Side-chain substitutions in a minibinder against a Rhodococcus DUF6508 protein

The site on the DUF6508 domain-containing protein from Rhodococcus posed a mixed chemical problem. Aromatic and aliphatic side chains lay among many glutamates and aspartates, so a binder had to cover nonpolar surface while accommodating carboxylates, which are costly to remove from water. An 89-residue minibinder was varied against this site. All structures and binding outcomes described here were computed predictions, and none was measured.

Target sequence: MGTELDDAPFIEAIDAMTPRDWEELRSLVSNLDSYSSSCARDDTAAAEASADLSVVGWAWDFLHDRGLIVPFDWPSWEGKAVLELSDPRPIGHASAADCLRYLTVSVRADRYVVGAFESYVEDGLMGSLLRRLLETTGNAS

Starting binder sequence: QDEKEIKFLLELLKLGFKVVDKLLKRLKKAFEKKGDKEKEEEVQKSAKRFEKYFEEAKKYPDNYEKLRKIYDKFREDQKEIMELVKEFR

Computed backbone of the complex, before any changes:
């Protein structure tokens, strides 16, 4: 068998989310989608839109303040390779625990590459991860 | 030299190049619109420098010391790019 992963601390973090937290997350995902769509335009307006970091800061603060960044040995986790892809399809199969692992990696990588988290938001990857989390926990609506 | 550490440095360099490449392309377009050819050329020189870091890293996929030195230079040079980014914030 491969390396065993301990899901318990991730499930505990998910279970600590309140209905109000899930409601805020749904709103955040909608705003992230709008932001990343604006950044996808290949023109000067896209460059100016990407300079507005308010939704990036909201996502960052939400993840930290709601305990969705859960310490684990992410540098050794081979699953982090998914974040290198331009293709969000592998995220569509992620478990709730893996969603939090990806979210944790996205925040922690910013320590080593300035702007990594912002880039994940702009590329639509953060919106995809948070939408998958809503789906796997039954909180999409 | 731990194979895990080498793999991690290569992953960091790959991620860093992607992030910087995207930023530099946006900056180039912004300076083109402003008509600031001096800054546009500065951005273009920076893009070539970061491309060389990534190419050099490919030559040493099993050499922690070389990869670490490349990564340290990458981080140091990224400061200049972040200063250019602040001009648009």
């Amino acid at each position: 068998m491969g390396t065993e992963l301990d899901d318990a601390p991730f499930i505990e973090a998910i279970d600590a989310m309140t209905p109000r937290d899930w409601e805020e997350l749904r709103s955040l995902v909608s705003n992230l989608d709008s932001y990343s769509s604006s950044c996808a335009r290949d023109d000067t307006a896209a460059a100016e839109a990407s300079a507005d970091l308010s939704v990036v800061g909201w996502a960052w603060d939400f993840l930290h303040d709601r305990g969705l960044i859960v310490p684990f040995d992410w540098p050794s986790w081979e699953g982090k390779a998914v974040l290198e892809l331009s293709d969000p399809r592998p995220i569509g199969h992620a478990s709730a625990a893996d969603c939090l692992r990806y979210l944790t990696v996205s925040v922690r990588a910013d320590r080593y590459v300035v702007g990594a988290f912002e880039s994940y938001v702009e590329d639509g990857l953060m919106g995809s991860l948070l939408r998958r989390l809503l789906e796997t926990t039954g909180n999409a609506s | 030299q731990d194979e895990k550490e080498i793999k991690f440095l290569l992953e960091l360099l790959k991620l860093g190049f992607k992030v910087v490449d995207k930023l530099l392309k946006r900056l180039k377009k912004a300076f083109e619109k402003k008509g600031d050819k001096e800054k546009e050329e500065e951005v273009q020189k920076s893009a070539k420098r970061f491309e060389k870091y990534f190419e050099e890293a490919k030559k040493y996929p099993d050499n922690y010391e070389k990869l670490r030195k490349i990564y340290d230079k990458f981080r140091e040079d990224q400061k200049e790019i972040m200063e250019l980014v602040k001009e648009f914030r």

In the starting model, binder helix 1 laid F8, L12, L15 and V19 against a largely nonpolar patch that included target W74, Y112, V113 and Y120, while its charged residues paired with charges around that patch. Binder helix 3 met target Y112 and V114, and the binder's terminal R89 reached target L53 and E118. Each candidate was made from, and compared with, the parent sequence, meaning the best design up to that point.

The substitution M82->F, in binder helix 3, was predicted to leave binding about the same. Phenylalanine rested against target V114 as methionine had, so either nonpolar side chain appeared able to cover this loop residue. Binder R89 lost its contacts with target L53 and E118 at no evident net cost. The parent sequence kept M82.

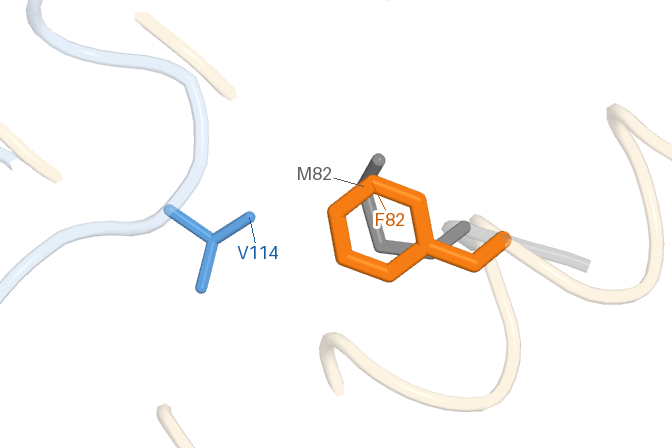
Binder M82->F beside target V114, with the old side chain in gray, the new one in orange and target residues in blue. Throughout, dashed lines are the polar contacts of just the one model drawn; the text counts only contacts that most of the models share.

With F8->Y in helix 1, the binder was predicted to bind far worse. Phenylalanine had nestled against target W74, P75 and Y112, whereas tyrosine touched W74 and K80. Salt bridges from binder K7 to target E78 and from binder R89 to target E118 also disappeared, along with a hydrogen bond from binder K22 to target S119. The added hydroxyl may have been hard to accommodate among the target's rings, drawing the side chain out of place. The substitution was discarded.

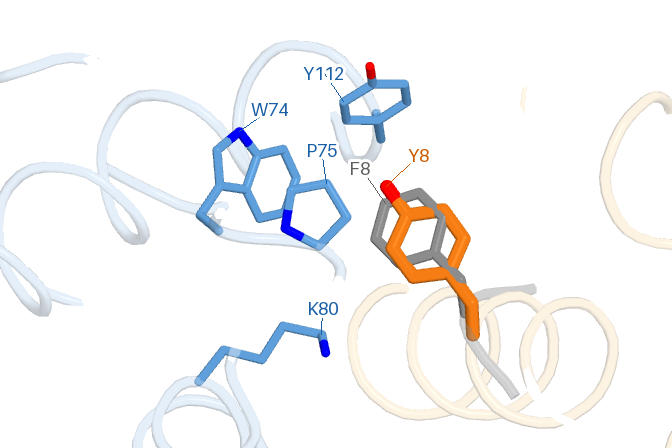
Binder F8->Y with target W74, P75, K80 and Y112.

The candidate carrying L15->K, farther along helix 1, was predicted to bind worse. Leucine had lain against target V113 and Y120, while lysine hydrogen-bonded to target S86 instead. The binder shifted, bringing its K4 to target P75 and S76 and taking its F8 away from target P75 and Y112. Despite the target's acidity, a positive charge here apparently could not replace nonpolar contact, and L15 stayed.

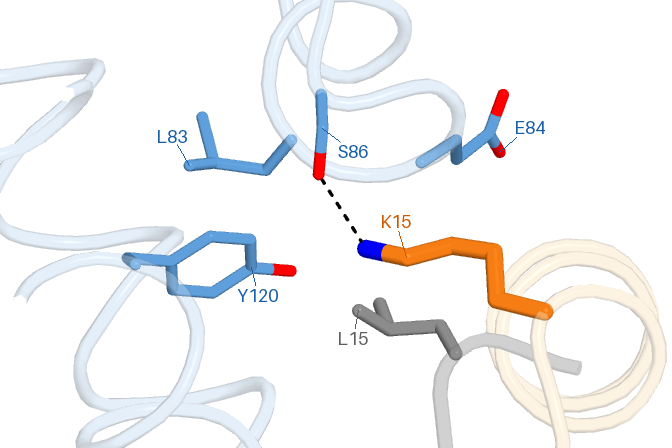
Binder L15->K near target L83, E84, S86 and Y120, with the old binder superimposed on the new pose.

For L12->K, one helical turn away, predicted binding was far worse. Leucine had contacted target Y112, but the lysine variant could not be placed reliably on the target, so its contacts were unknown. A plausible cause was the cost of burying a charge in the binder's nonpolar face. Leucine was retained.

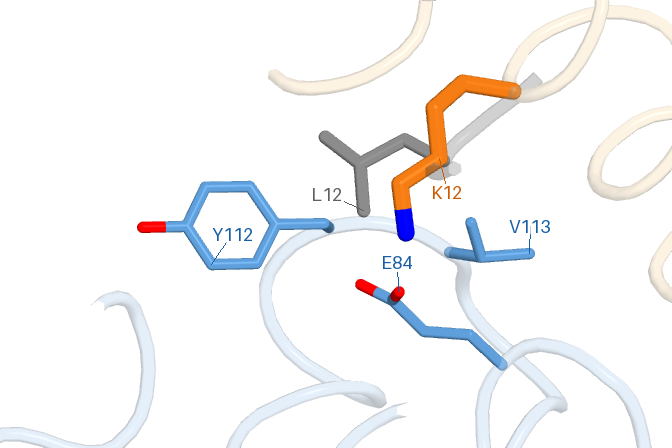
Binder L12->K with target E84, Y112 and V113.

Near the start of helix 1, K7->R made little difference to predicted binding. Lysine had formed a salt bridge with target E78, which arginine only grazed. Elsewhere, binder R26 gained contact with target A46, and binder K29 paired with target D43. These gains may have offset the loss, and the parent sequence remained unchanged.

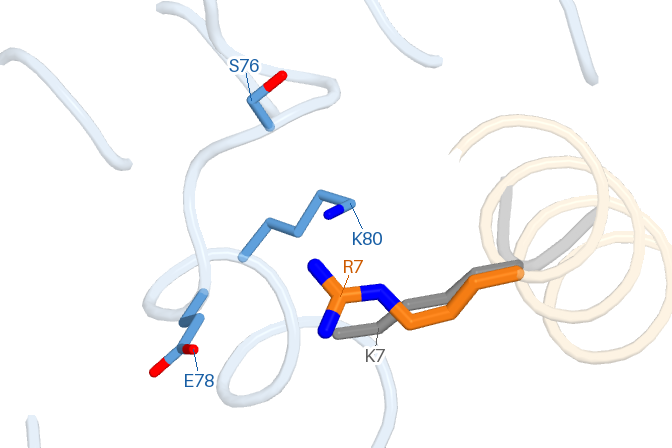
Binder K7->R with target S76, E78 and K80.

A candidate combining E11->K in helix 1 with F88->L in helix 3 was predicted to bind far worse. Binder E11 had paired with target K80 while sitting close to the like charge of target E84. Lysine lay against E84 but gave up the K80 bridge. Binder F88 had only brushed target A51, and leucine found no lasting partner. The binder moved, and its K7 and R89 lost their salt bridges. Breaking the K80 pair may have outweighed any relief of repulsion, although the two substitutions were not separated. Neither was kept.

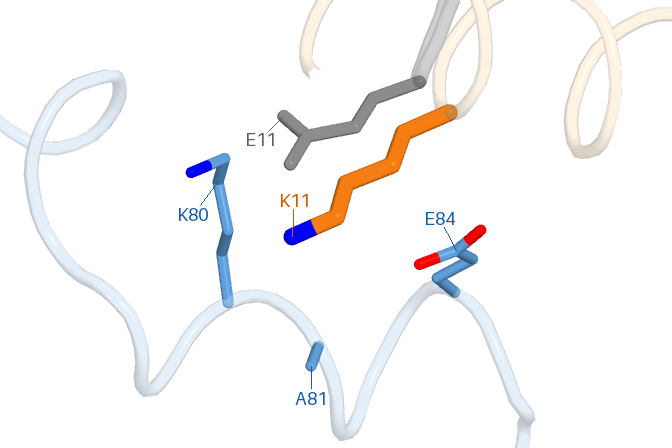
Binder E11->K with target K80, A81 and E84.

Together, L12->Y and R26->Q in helix 1 gave much worse predicted binding. Tyrosine kept leucine's contact with target Y112 and also reached target W74, E84, A109 and V113. Glutamine touched target A46 but lacked arginine's salt bridge to target E122. Binder K7 also lost its bridge to target E78, and binder K22 a hydrogen bond to target S119. Crowding by the larger ring, loss of the positive charge, or both could have been responsible. The broader contact did not translate into a better design, and both substitutions were dropped.

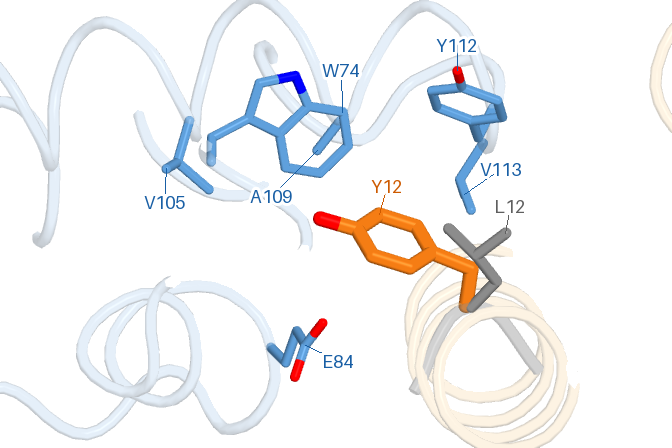
Binder L12->Y among target W74, E84, V105, A109, Y112 and V113.

The L15->Y candidate was predicted to bind far worse. Tyrosine preserved leucine's contacts with target V113 and Y120, added target E84 and A116, and hydrogen-bonded to Y120, while the distant bridge from binder R89 to target E118 was lost. These contacts did not explain so large a decline, since the same bridge had vanished with M82->F without a net penalty. The parent sequence retained leucine.

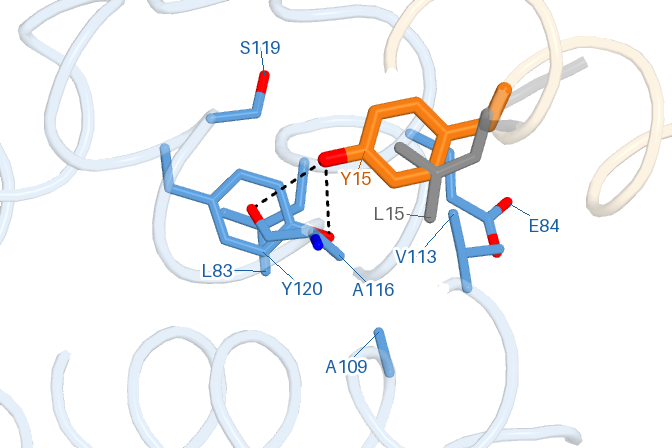
Binder L15->Y with target residues including E84, V113, A116 and Y120.

Shortening a side chain late in helix 1, K33->A, left predicted binding essentially unchanged. Lysine had leaned on target T44, whereas alanine made no persistent contact, and binder K22 lost its bridge to target E122. The T44 contact therefore seemed to contribute little, as is common for a flexible side chain at the edge of an interface. Alanine was not adopted.

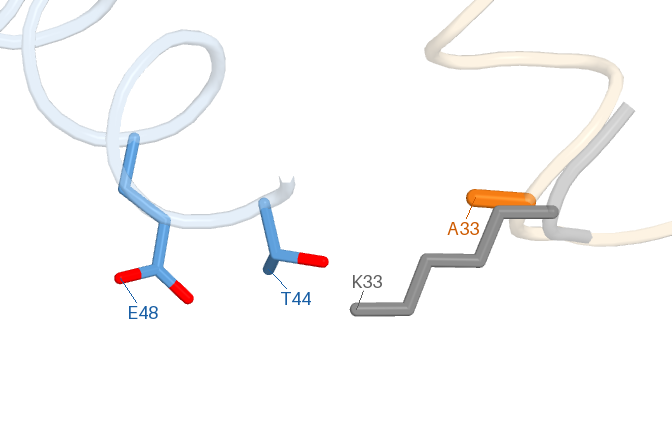
Binder K33->A with target T44 and E48.

With L15->W, the candidate was predicted to bind about as well as the parent sequence. The indole kept leucine's contact with target V113, spread over target W74, L83, E84, V105 and A109, and hydrogen-bonded to target Y120. Binder V19, R26 and M82 gained contacts, but binder F8 left target Y112, and binder K7 and K22 lost polar interactions. Gains and losses may have cancelled, and the tolerance of tryptophan argued against size alone as the problem with tyrosine. The substitution was not carried forward.

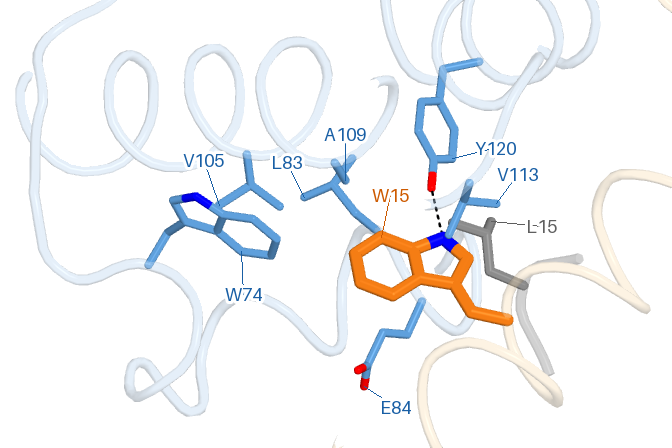
Binder L15->W among target W74, L83, E84, V105, A109, V113 and Y120.

Exchanging the aromatic and aliphatic side chains through F8->L and L12->F made predicted binding far worse. Leucine at binder position 8 held only target P75, relinquishing W74 and Y112, while phenylalanine at position 12 added target W74 to the existing Y112 contact. The bridge from binder K7 to target E78 was lost. The same target rings were still contacted, which suggested that the geometry of the fit mattered, though neither substitution could be blamed individually. Both were rejected.

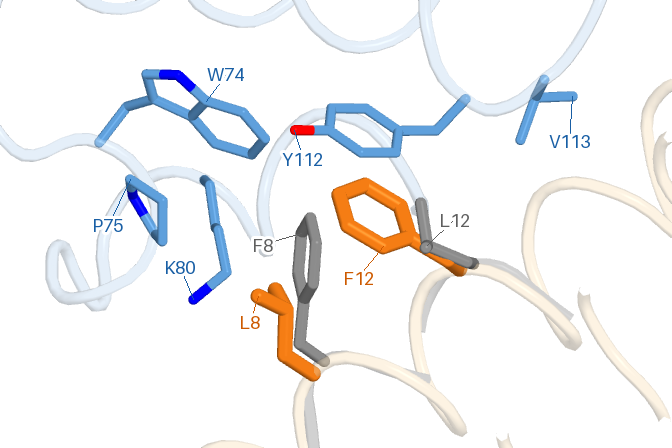
Binder F8->L and L12->F with target W74, P75, K80, Y112 and V113.

The substitution L15->M yielded a candidate predicted to bind worse. Methionine stayed on target V113 and reached E84 and A109, but left target Y120. Binder F88 gained contact with target A47, while binder K22 and R89 lost bridges to target E122 and E118, respectively. Those losses and methionine's flexibility may have contributed, but no simple rule of size or polarity accounted for all the variants at this position. L15 was kept.

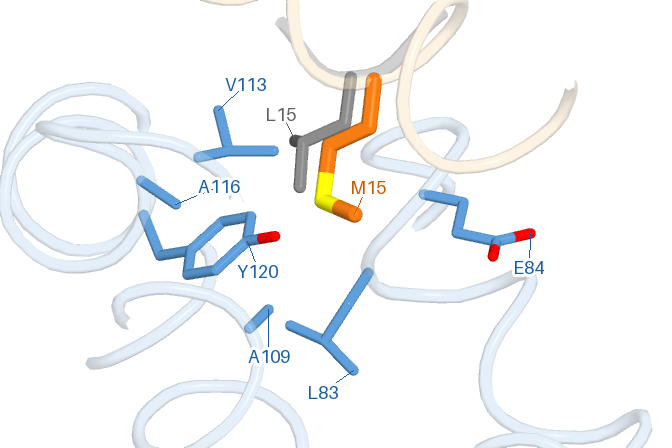
Binder L15->M with target L83, E84, A109, V113, A116 and Y120.

When F8->Y was paired with K22->H in helix 1, the binder was predicted to bind far worse. No dependable bound arrangement emerged. In the parent sequence, F8 had covered target W74, P75 and Y112, and K22 had hydrogen-bonded to target S119 and paired with target E122 and D123. Histidine, shorter and mostly neutral, would probably reproduce that network poorly. However, F8->Y had been very damaging alone, so the cost of histidine remained unknown. Neither substitution was retained.

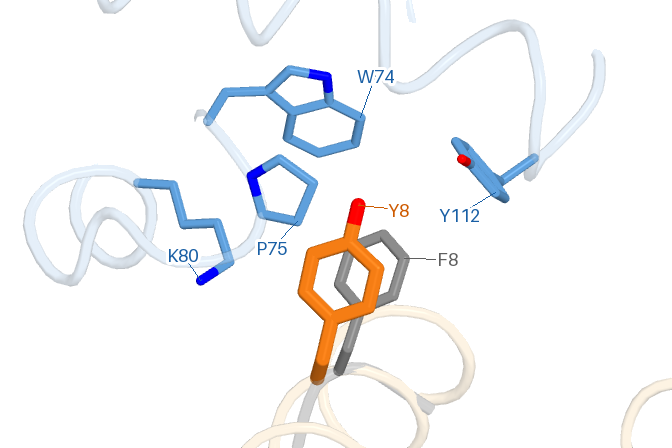
Binder F8->Y near target W74, P75, K80 and Y112, with the variant superimposed on the earlier design's pose.

Worse binding was predicted for K7->F combined with E11->D. Phenylalanine gave up the salt bridge to target E78 and found no stable contact in return. The shorter aspartate no longer paired with target K80, yet remained against the like charge of target E84. The decline plausibly reflected lost charge pairs with repulsion left in place, although each substitution's share was unresolved. The parent sequence stood.

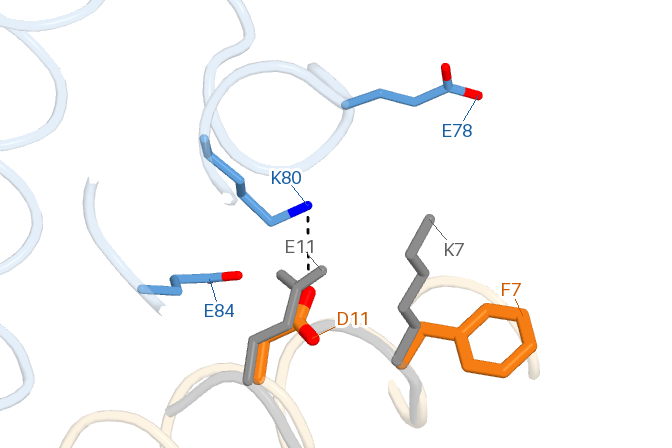
Binder K7->F and E11->D with target E78, K80 and E84.

The K29->N candidate, altered toward the far end of helix 1, was predicted to bind much as the parent sequence did. Lysine had made only glancing contact with target D42, and asparagine had no consistent partner. Neither polar side chain appeared to add much, and asparagine was not taken up.

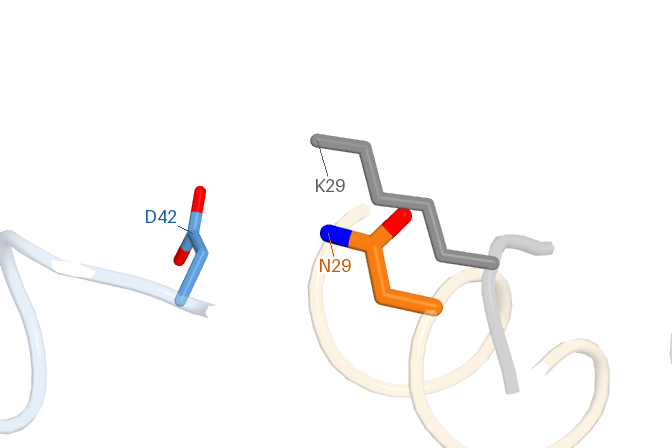
Binder K29->N with target D42.

At the same position, K29->I was predicted to make the design bind far better. Where lysine had scarcely reached target D42, isoleucine settled against target D43. Contacts also appeared between binder L15 and target A116 and between binder R26 and target A47, and binder R89 hydrogen-bonded to the backbone of target S50. A branched nonpolar side chain may have seated this end of helix 1 on the target helix more firmly than lysine or asparagine could, even beside acidic residues. This candidate became the parent sequence.

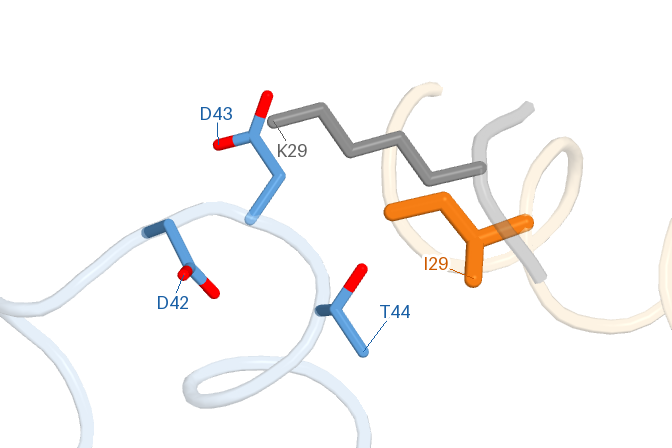
Binder K29->I with target D42, D43 and T44.

On that background, R26->K in helix 1 with Q78->M in helix 3 gave a candidate predicted to bind better. Lysine preserved arginine's contacts with target A46 and A47 and its salt bridges to target E118 and E122, and it also touched and hydrogen-bonded to target S50. Methionine replaced glutamine's hydrogen bond to the backbone of target V114 with nonpolar contact on the same residue, and binder V19 gained target A116. Either the added hydrogen bond or fuller coverage of the valine could have helped, but neither substitution was tested alone. Both entered the parent sequence.

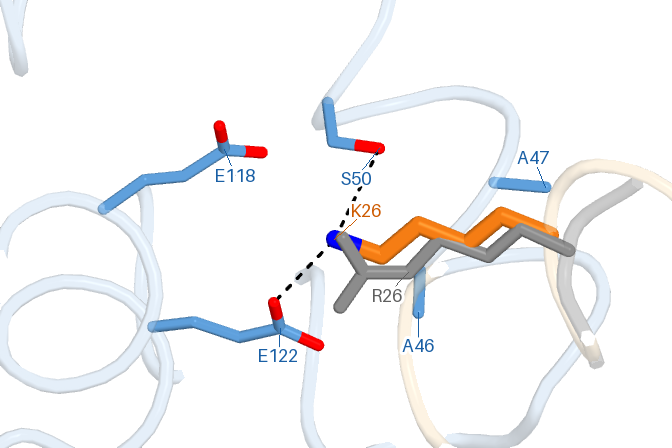
Binder R26->K with target A46, A47, S50, E118 and E122.

The combination of L12->D and I29->L was predicted to bind far worse. Binder L12 had rested on target Y112, and binder I29 on target D43 and A47, but the variant's placement was too uncertain to assign new contacts. A carboxylate in the nonpolar face, opposite an acidic target, seemed the likelier cause, given the effect of a charge in L12->K. A contribution from leucine's different branching at position 29 could not be excluded. Both substitutions were discarded.

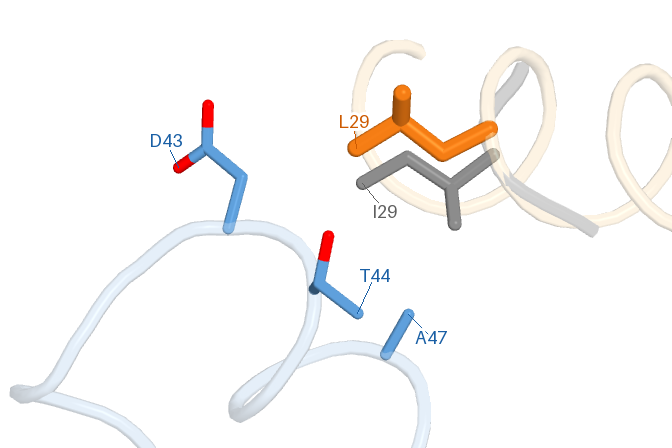
Binder I29->L near target D43, T44 and A47, with the variant superimposed on the earlier design's pose.

The best design overall carried R26->K, K29->I and Q78->M. It was predicted to bind far better than the starting design, and its interface was modelled with confidence.

Final binder sequence: QDEKEIKFLLELLKLGFKVVDKLLKKLKIAFEKKGDKEKEEEVQKSAKRFEKYFEEAKKYPDNYEKLRKIYDKFREDMKEIMELVKEFR

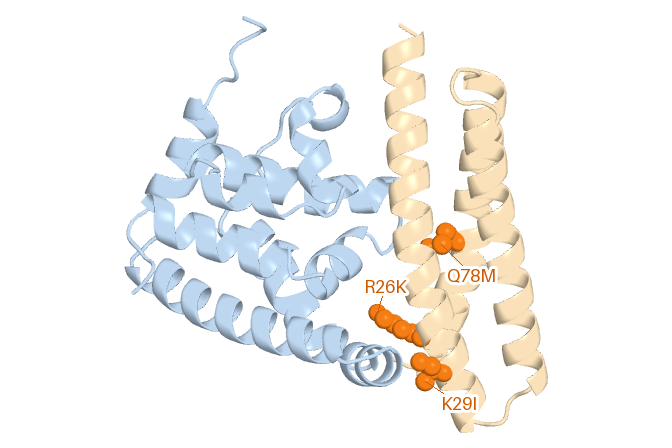
The whole final complex, with the target in pale blue, the binder in pale orange and the side chains from R26->K, K29->I and Q78->M as orange spheres.

Taken together, the predictions favored a closely fitted nonpolar face on binder helix 1: phenylalanine at position 8 against target W74, P75 and Y112, leucine at 12 against target Y112, and leucine at 15 against target V113, A116 and Y120, where tryptophan was also tolerated. Extending that face with isoleucine at 29, against target D43 and A47, gave the clearest gain. Lysine at binder position 26, reaching target S50, E118 and E122, and methionine at 78, covering target V114, were favored as a pair. The preferred design also kept binder E11 paired with target K80 and binder K22 engaged with target S119 and D123, although neither was varied alone. Binder positions 7, 33 and 82 accepted the single substitutions tried without benefit. The predictions argued against charge at binder positions 12 and 15, tyrosine at 8 or 15, methionine at 15, swapping the residues at 8 and 12, and removing the salt bridges at 7 and 11 together.